Engineer: The target is an archaeal exosome protein: MNDKIEITVDAIVHATEDISKIFQAFEILELQEDDFTINETTGHFDNPIVMLNAKIVKKQALNFLKRLIELLPQEQIDELIDEIEERTVDSRFHMRLDKQELVKGNVTISEKDTIKLKIHTPIYNKKDTVKTFTEIFQIAN

The starting nanobody, numbered sequentially along its chain, is: QLQLVESGGGLVQAGGSMRLSCAASRNGNLERMGWHRQAPGKQRELVAKILLSWPTYADSVKGRFTISRDNTKNTVYLQMNSLKVEDTAVYYCAAYNFQIKESYWGQGTQVTVSS

Computed backbone of the complex, before any changes:
């Protein structure tokens, strides 16, 4: 099962932010600068907006999950488990981390100015969705 | 295919200045460009890099060295001021393409700082 876990990480770097600090923040979750692809976009006023994307699989995906679960407050893990059905679309579990808190060294859930995570694993029967993601969120236990 | 061509090295007196240049042979979508150096008997170390428009410097060169790039010429520069004897090294241009995850290195240029 662990060989089939795929995690997508997406973040936007705004013109006022230091991309080096964003990459340093991702090291907390064992992601390196070279794990990302970078897409630069310029607005009408030449304000750079940078889109960061990483797709991690196999051992790296398992290490990422272990770190994420170790660092999230237990109350937030419990909330994620309670919300599996509403967060899961097409075998992908969706969650968001607070970008600015991660820059400070803290891993916590947020709904604004976020790092977007999608956790995918094969689920052949929809009734197994809750069981499957519950086991994933208990991997560090 | 893509080549990095370095220029600007040589001999300089301590306290002096020198500018290194590194041109890519074509536009290669090189989001990160930079300079490493290797002194005799030492490991190669990062001197400065520029990711898009954001520079990062080794502590040993902060305030003395400035990295910049000219995207119209596919060229990165290293302005080295207040040079010290310990800056003596072979300086290597490096670049990285994030889309295909490939690194490129120049041949190196000698910088010698005499007291």
């Amino acid at each position: 099962m662990n060989d089939k876990i795929e995690i997508t990480v997406d973040a936007i770097v705004h013109a006022t932010e230091d991309i080096s600090k964003i990459f340093q923040a991702f090291e907390i979750l064992e992601l390196q600068e070279d794990d990302f692809t970078i897409n630069e976009t310029t607005g009408h006023f030449d304000n750079p907006i940078v889109m960061l994307n990483a797709k991690i699989v196999k051992k790296q995906a398992l290490n990422f999950l272990k770190r994420l679960i170790e660092l999230l407050p237990q109350e937030q893990i419990d909330e994620l488990i309670d919300e599996i059905e509403e967060r899961t679309v097409d075998s992908r579990f969706h969650m968001r981390l607070d970008k600015q808190e991660l820059v400070k060294g803290n891993v916590t859930i947020s709904e604004k100015d976020t790092i977007k995570l999608k956790i995918h694993t094969p689920i052949y029967n929809k009734k197994d969705t809750v069981k499957t993601f519950t086991e994933i969120f208990q991997i560090a236990n | 295919q893509l080549q990095l061509v370095e220029s600007g090295g040589g001999l300089v007196q301590a306290g002096g200045s020198m500018r290194l240049s590194c041109a890519a042979s074509r536009n290669g979508n090189l989001e990160r460009m930079g300079w490493h150096r290797q002194a005799p008997g030492k490991q190669r170390e990062l001197v400065a890099k520029i990711l898009l428009s954001w520079p990062t410097y080794a502590d040993s060169v902060k305030g003395r060295f400035t990295i910049s790039r000219d995207n119209t010429k596919n060229t990165v520069y290293l302005q080295m001021n207040s040079l010290k004897v310990e800056d003596t090294a072979v300086y290597y241009c490096a670049a990285y393409n994030f889309q295909i995850k490939e690194s490129y290195w120049g041949q190196g240029t000698q910088v010698t700082v005499s007291s």

Analyst: All structures here, and all judgments of whether a mutation improves, impairs or maintains binding, are computed rather than measured.

Engineer: What does L52N do in the nanobody's CDR2?

Analyst: It is predicted to weaken binding. Leu52 rests against the target's Glu40 and Val50, whereas the asparagine design cannot be placed reliably. A polar amide probably replaces that greasy contact poorly. The starting design remains the current lead.

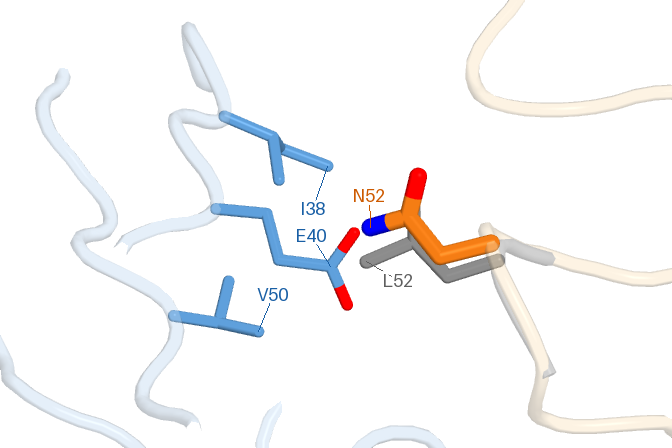
L52N near target Ile38, Glu40 and Val50, with the old side chain gray, the new one orange and target residues blue. The close-ups each come from a single predicted structure, whose polar contacts are dashed; the text goes by what most predictions agree on, which may be fewer bonds.

Engineer: What about L52I+Y96W, which also changes CDR3?

Analyst: The pair is expected to hurt. In the current lead, Leu52 meets target Glu40 and Val50, and Tyr96 lies against target Asp34. The new design has no dependable binding geometry, so either isoleucine's different branching or tryptophan's bulk could be responsible.

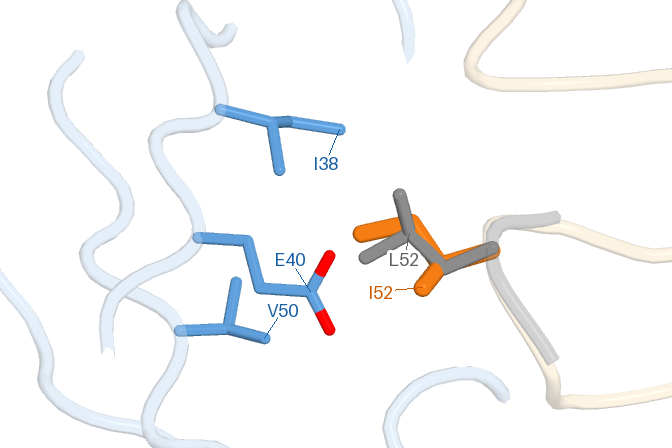
L52I beside target Ile38, Glu40 and Val50.

Engineer: And E31M, in CDR1?

Analyst: That is predicted to be advantageous, and the design becomes the current lead. Glu31 only grazes target Ile38, and Met31 has no lasting contact. However, the binder's Leu30 now settles against target Ile38, Asn39 and Glu40, while its Leu52 leaves Glu40. Removing a negative charge near this acidic surface may let the loop sit better.

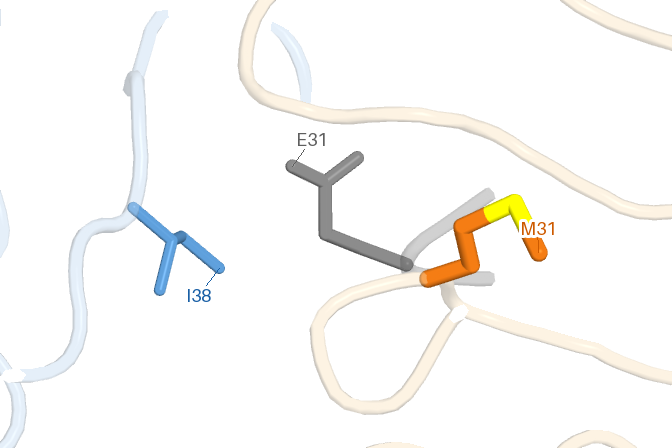
E31M next to target Ile38.

Engineer: With Met31 in place, how does K49A+Y96H fare?

Analyst: It is computed to be highly unfavorable. Lys49 in CDR2 forms a salt bridge with target Glu33, and Tyr96 contacts target Asp34. No convincing complex emerges afterward. Alanine cannot keep the bridge, though the histidine may contribute too.

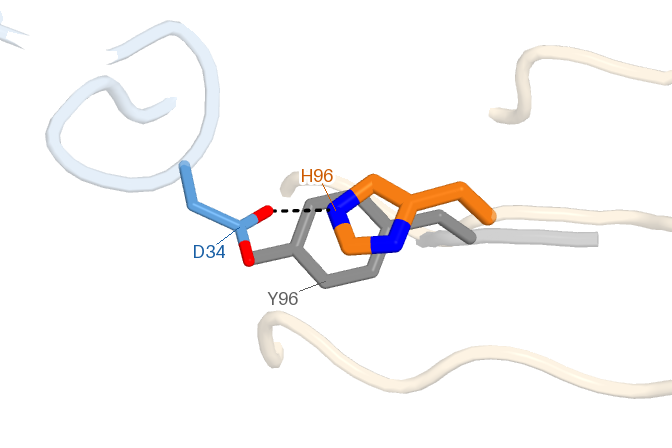
Y96H alongside target Asp34.

Engineer: What happens with Q99M in CDR3?

Analyst: Affinity is expected to be sharply reduced. Gln99 hydrogen-bonds to target Asn39, and with methionine the binder's placement becomes uncertain. The two side chains are similar in length, which suggests that the amide is what matters.

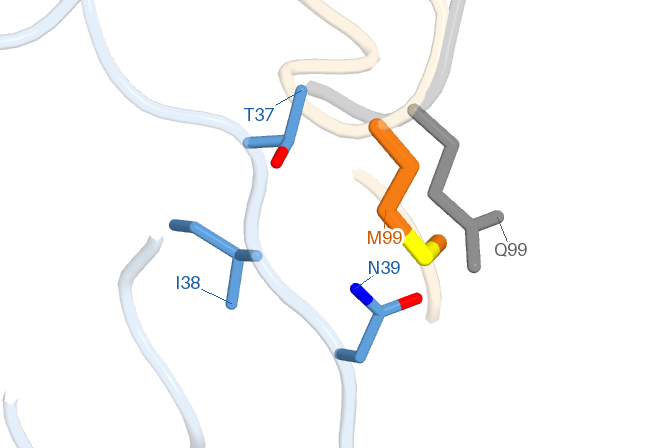
Q99M laid onto the earlier design's pose, near target Thr37, Ile38 and Asn39.

Engineer: How about N29V+F98T, in CDR1 and CDR3?

Analyst: This is predicted to be very damaging. Asn29 has no consistent partner, but Phe98 presses against target Glu33 and Ile38. The design yields no trustworthy pose. Losing the ring is the likelier cause, although the mutations are not separated.

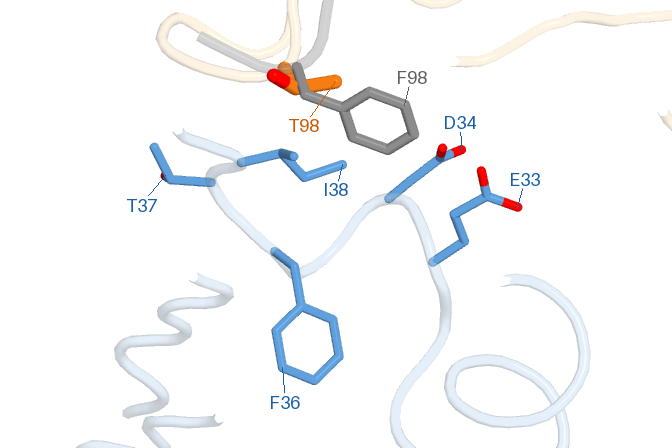
F98T among target Glu33, Asp34, Phe36, Thr37 and Ile38.

Engineer: What comes of L51I+Y96F, in CDR2 and CDR3?

Analyst: Together they are predicted to strengthen binding greatly, and both enter the current lead. Ile51 keeps leucine's contacts with target Ile19 and Phe23, and Phe96 meets target Asp34 as tyrosine does. The differences lie elsewhere: binder Thr56 gains a hydrogen bond to target Ser20, Phe98 trades target Glu33 for Phe23, Lys101 reaches target Phe36, and Leu30 releases target Ile38. The altered branching, the missing hydroxyl or both may let the interface resettle.

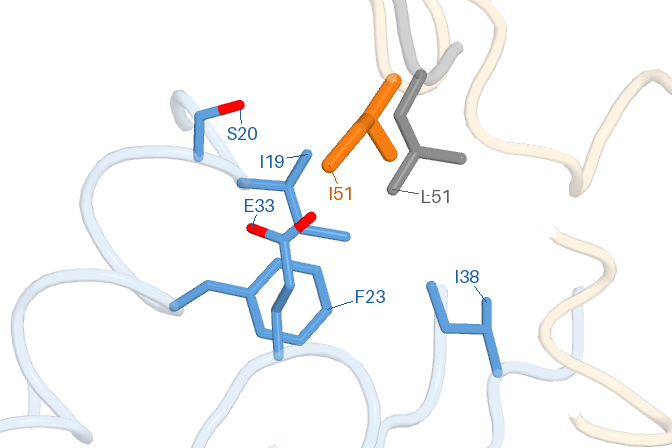
L51I with target Ile19, Ser20, Phe23, Glu33 and Ile38.

Engineer: What is the effect of L30N in CDR1?

Analyst: It is predicted to be tolerated, with binding about unchanged. Leu30 leans on target Glu40, which asparagine only brushes. Meanwhile, binder Gln99 gains a hydrogen bond to target Asn39, and Lys101 swaps packing against target Phe36 for hydrogen bonds to the backbone of Asp34 and Phe36. These shifts may cancel out. The current lead keeps Leu30.

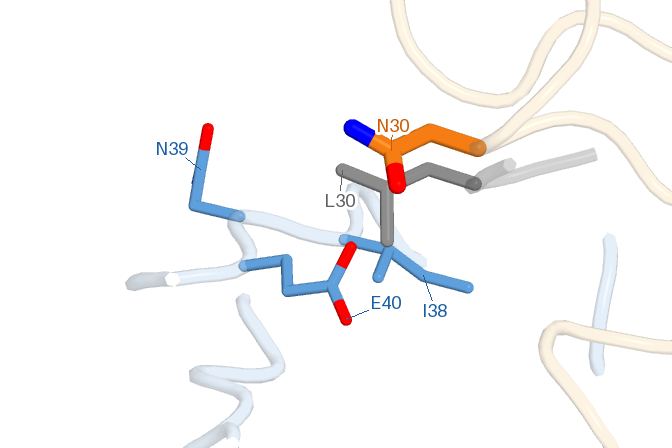
L30N by target Ile38, Asn39 and Glu40.

Engineer: And W54L in CDR2?

Analyst: That is expected to hurt badly. Trp54 spreads across target Thr16, Glu17, Asp18 and Ile19 and hydrogen-bonds to the Glu17 backbone. Leucine retains only the Asp18 contact, presumably because it lacks the indole's broad face and NH donor.

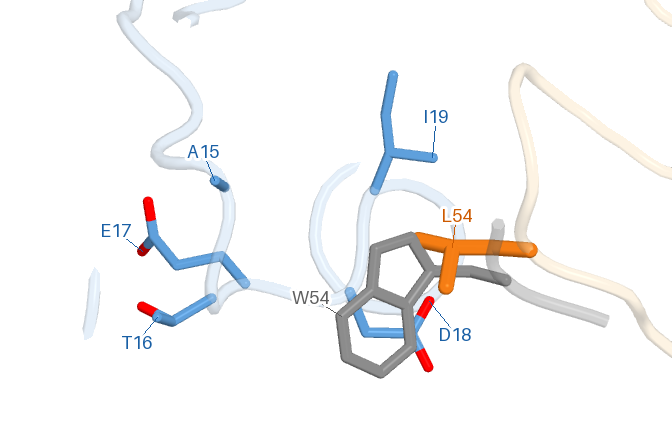
W54L beside the target stretch from Ala15 to Ile19.

Engineer: How does T56V+F96R, in CDR2 and CDR3, compare?

Analyst: It is expected to enhance affinity and becomes the current lead. Where Phe96 simply touches target Asp34, arginine adds a salt bridge and a hydrogen bond to that residue's backbone. Val56 gives up threonine's hydrogen bond to target Ser20 and hardly reaches it. Binder Met31, Ile51 and Phe98 pick up target Ile38, Ser20 and Glu33, respectively, while binder Leu30, Phe98 and Lys101 lose target Glu40, Phe23 and Phe36. The charge pairing plausibly explains the gain, but neither mutation appears alone.

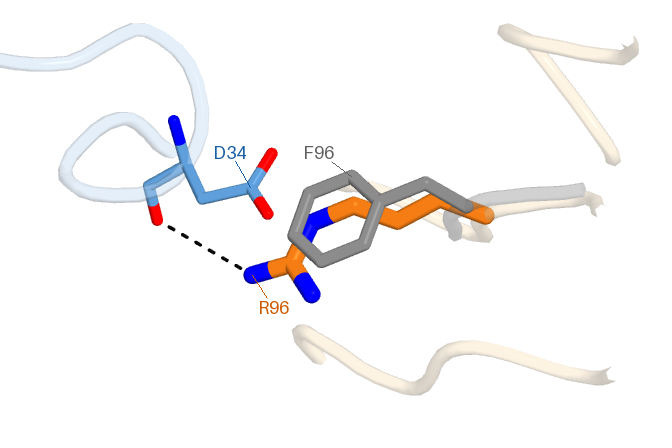
F96R next to target Asp34.

Engineer: From there, what does M31I+R96P do?

Analyst: The result is computed to be strongly unfavorable. Met31 lies against target Ile38 and Arg96 holds target Asp34, but the new design's contacts are unresolved. Proline removes the charge and may distort CDR3, while isoleucine's share is unknown.

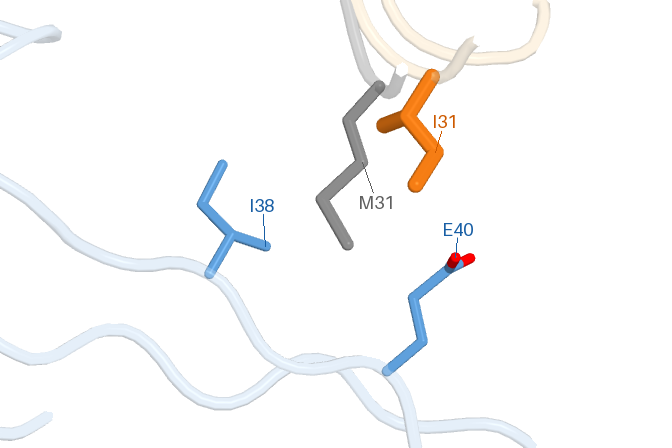
M31I laid onto the earlier design's pose, near target Ile38 and Glu40.

Engineer: What about W54R?

Analyst: It is predicted to weaken binding substantially. Trp54 covers target Thr16 through Asp18 and bonds to the Glu17 backbone. Arginine instead hydrogen-bonds to the backbone of target Val13, His14 and Pro48 and touches Ile19 and Val50. Binder Val56 replaces Ile51 against target Ser20, and Lys101 loses its bond to the target's Asp35 backbone. The new contacts apparently cannot make up for an aromatic ring on that loop.

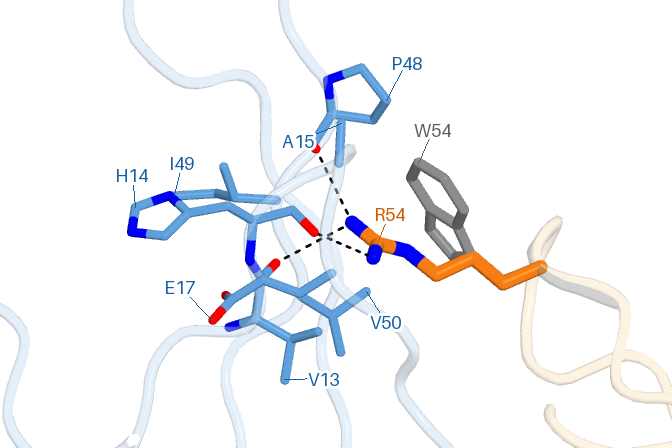
W54R with the old binder laid onto the new pose, near target Val13, His14, Glu17, Pro48 and Val50.

Engineer: And the combination W54L+F98Y?

Analyst: It is predicted to be severely damaging. In the current lead, Trp54 covers the target loop around Glu17, while Phe98 sits against target Glu33 and Ile38 and pairs backbone to backbone with the latter. No reliable arrangement is found for the mutant. W54L alone is already costly in an earlier lead, so it may suffice to explain this.

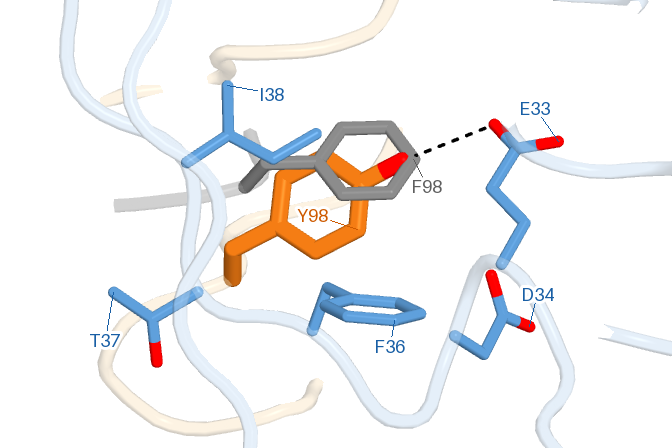
F98Y among target Glu33, Asp34, Phe36, Thr37 and Ile38.

Engineer: How does K101W in CDR3 turn out?

Analyst: It is expected to reduce affinity markedly. Lys101 hydrogen-bonds to the backbone of target Asp35. Tryptophan bonds to the target's Asp34 backbone instead and rests on Thr37. It still makes contact, so the cost may lie in losing a positive charge beside acidic residues.

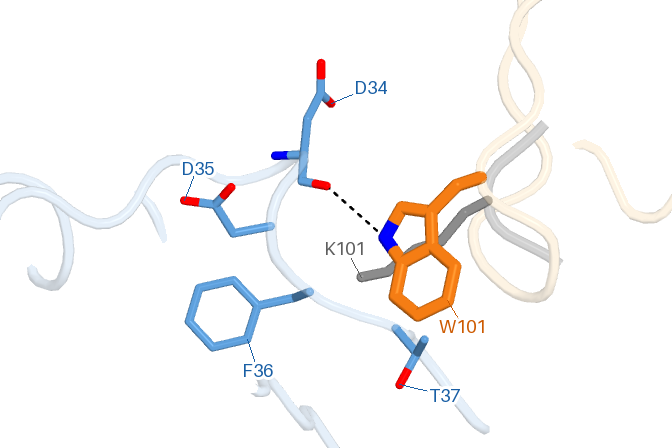
K101W along target Asp34, Asp35, Phe36 and Thr37.

Engineer: What of R32Y+V56N, in CDR1 and CDR2?

Analyst: This pair is expected to hurt a great deal. Arg32 forms salt bridges with target Glu33 and Asp34, whereas Val56 merely skims target Ser20. The design cannot be positioned with confidence. Tyrosine's inability to keep those bridges is the main suspect, though Asn56 could play a part.

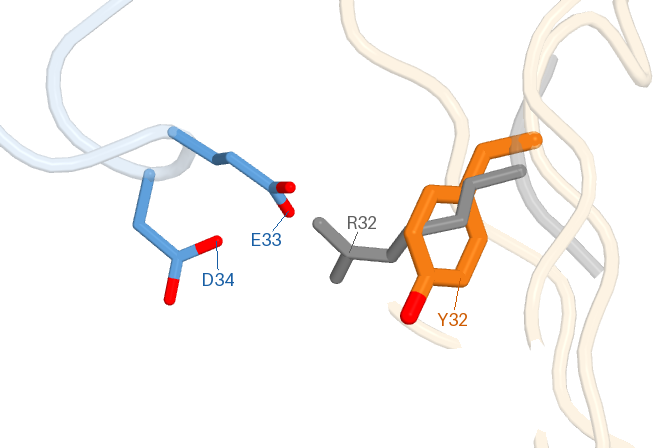
R32Y near target Glu33 and Asp34.

Engineer: Where does W54L+Q99R stand?

Analyst: It is computed to be very unfavorable. It replaces both the indole on the target's Thr16 to Asp18 loop and the amide bonded to target Asn39, leaving no clear binding mode. That fits the losses from single mutations at both positions.

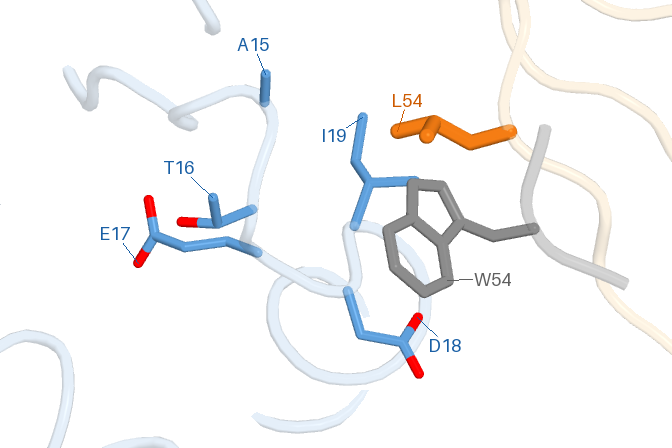
W54L with target Ala15, Thr16, Glu17, Asp18 and Ile19.

Engineer: And F98Y+Q99R, side by side in CDR3?

Analyst: They are predicted to weaken binding sharply. Tyr98 preserves phenylalanine's packing and backbone bond with target Ile38, and hydrogen-bonds to Glu33 instead of packing against it. Arg99 loses glutamine's bond to target Asn39 and only grazes that strand. Binder Arg32 and Ile51 also lose packing against target Glu33 and Ser20, respectively. The missing amide, the added hydroxyl or both may be at fault.

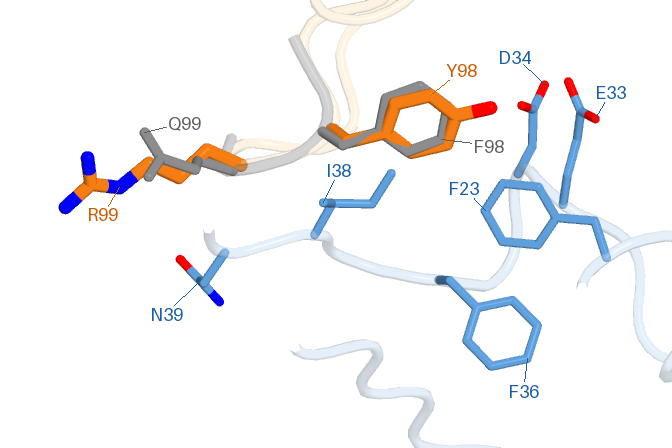
F98Y+Q99R near target Phe23, Glu33, Ile38 and Asn39.

Engineer: What does R32N+R96H give?

Analyst: That design is predicted to be highly damaging. Arg32 pairs with target Glu33 and Asp34, and Arg96 with Asp34. Their replacements are shorter and largely neutral, and no credible pose results, probably because those salt bridges are gone.

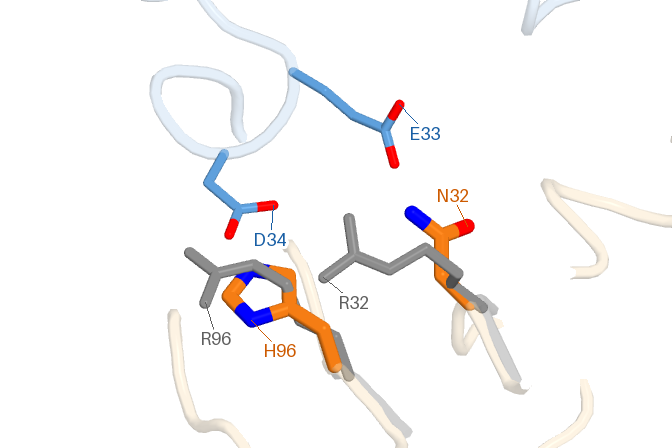
R32N+R96H laid onto the earlier design's pose, beside target Glu33 and Asp34.

Engineer: Which design is best overall?

Analyst: The one carrying E31M+L51I+T56V+Y96R relative to the start. That set is predicted to strengthen binding greatly, and the interface is modelled with confidence. Its sequence is: QLQLVESGGGLVQAGGSMRLSCAASRNGNLMRMGWHRQAPGKQRELVAKIILSWPVYADSVKGRFTISRDNTKNTVYLQMNSLKVEDTAVYYCAARNFQIKESYWGQGTQVTVSS

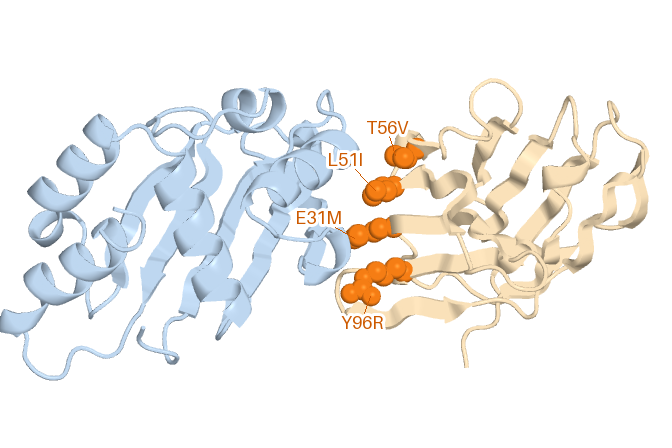
The whole final complex, with the target pale blue, the binder pale orange and side chains that differ from the start as orange spheres.

Engineer: So what does this target want from a binder?

Analyst: The predictions favor positive side chains facing the target's acidic Glu33, Asp34 and Asp35. Binder Arg32, Lys49 and Arg96 supply salt bridges, and Lys101 bonds to the backbone. They also favor hydrophobic packing, with binder Ile51 and Leu52 around target Ile19, and Met31 and Phe98 against target Ile38. Binder position 54 does best with tryptophan, covering the target loop at Glu17, and position 99 with glutamine, bonding to target Asn39.

They disfavor glutamate at binder position 31, asparagine at 52, and removing the positive charges. Arginine is no general remedy, since designs carrying it at 54 or 99 fare poorly. The preferences at 32, 49, 51, 56, 96 and 98 are less certain, because those positions change only in paired mutations.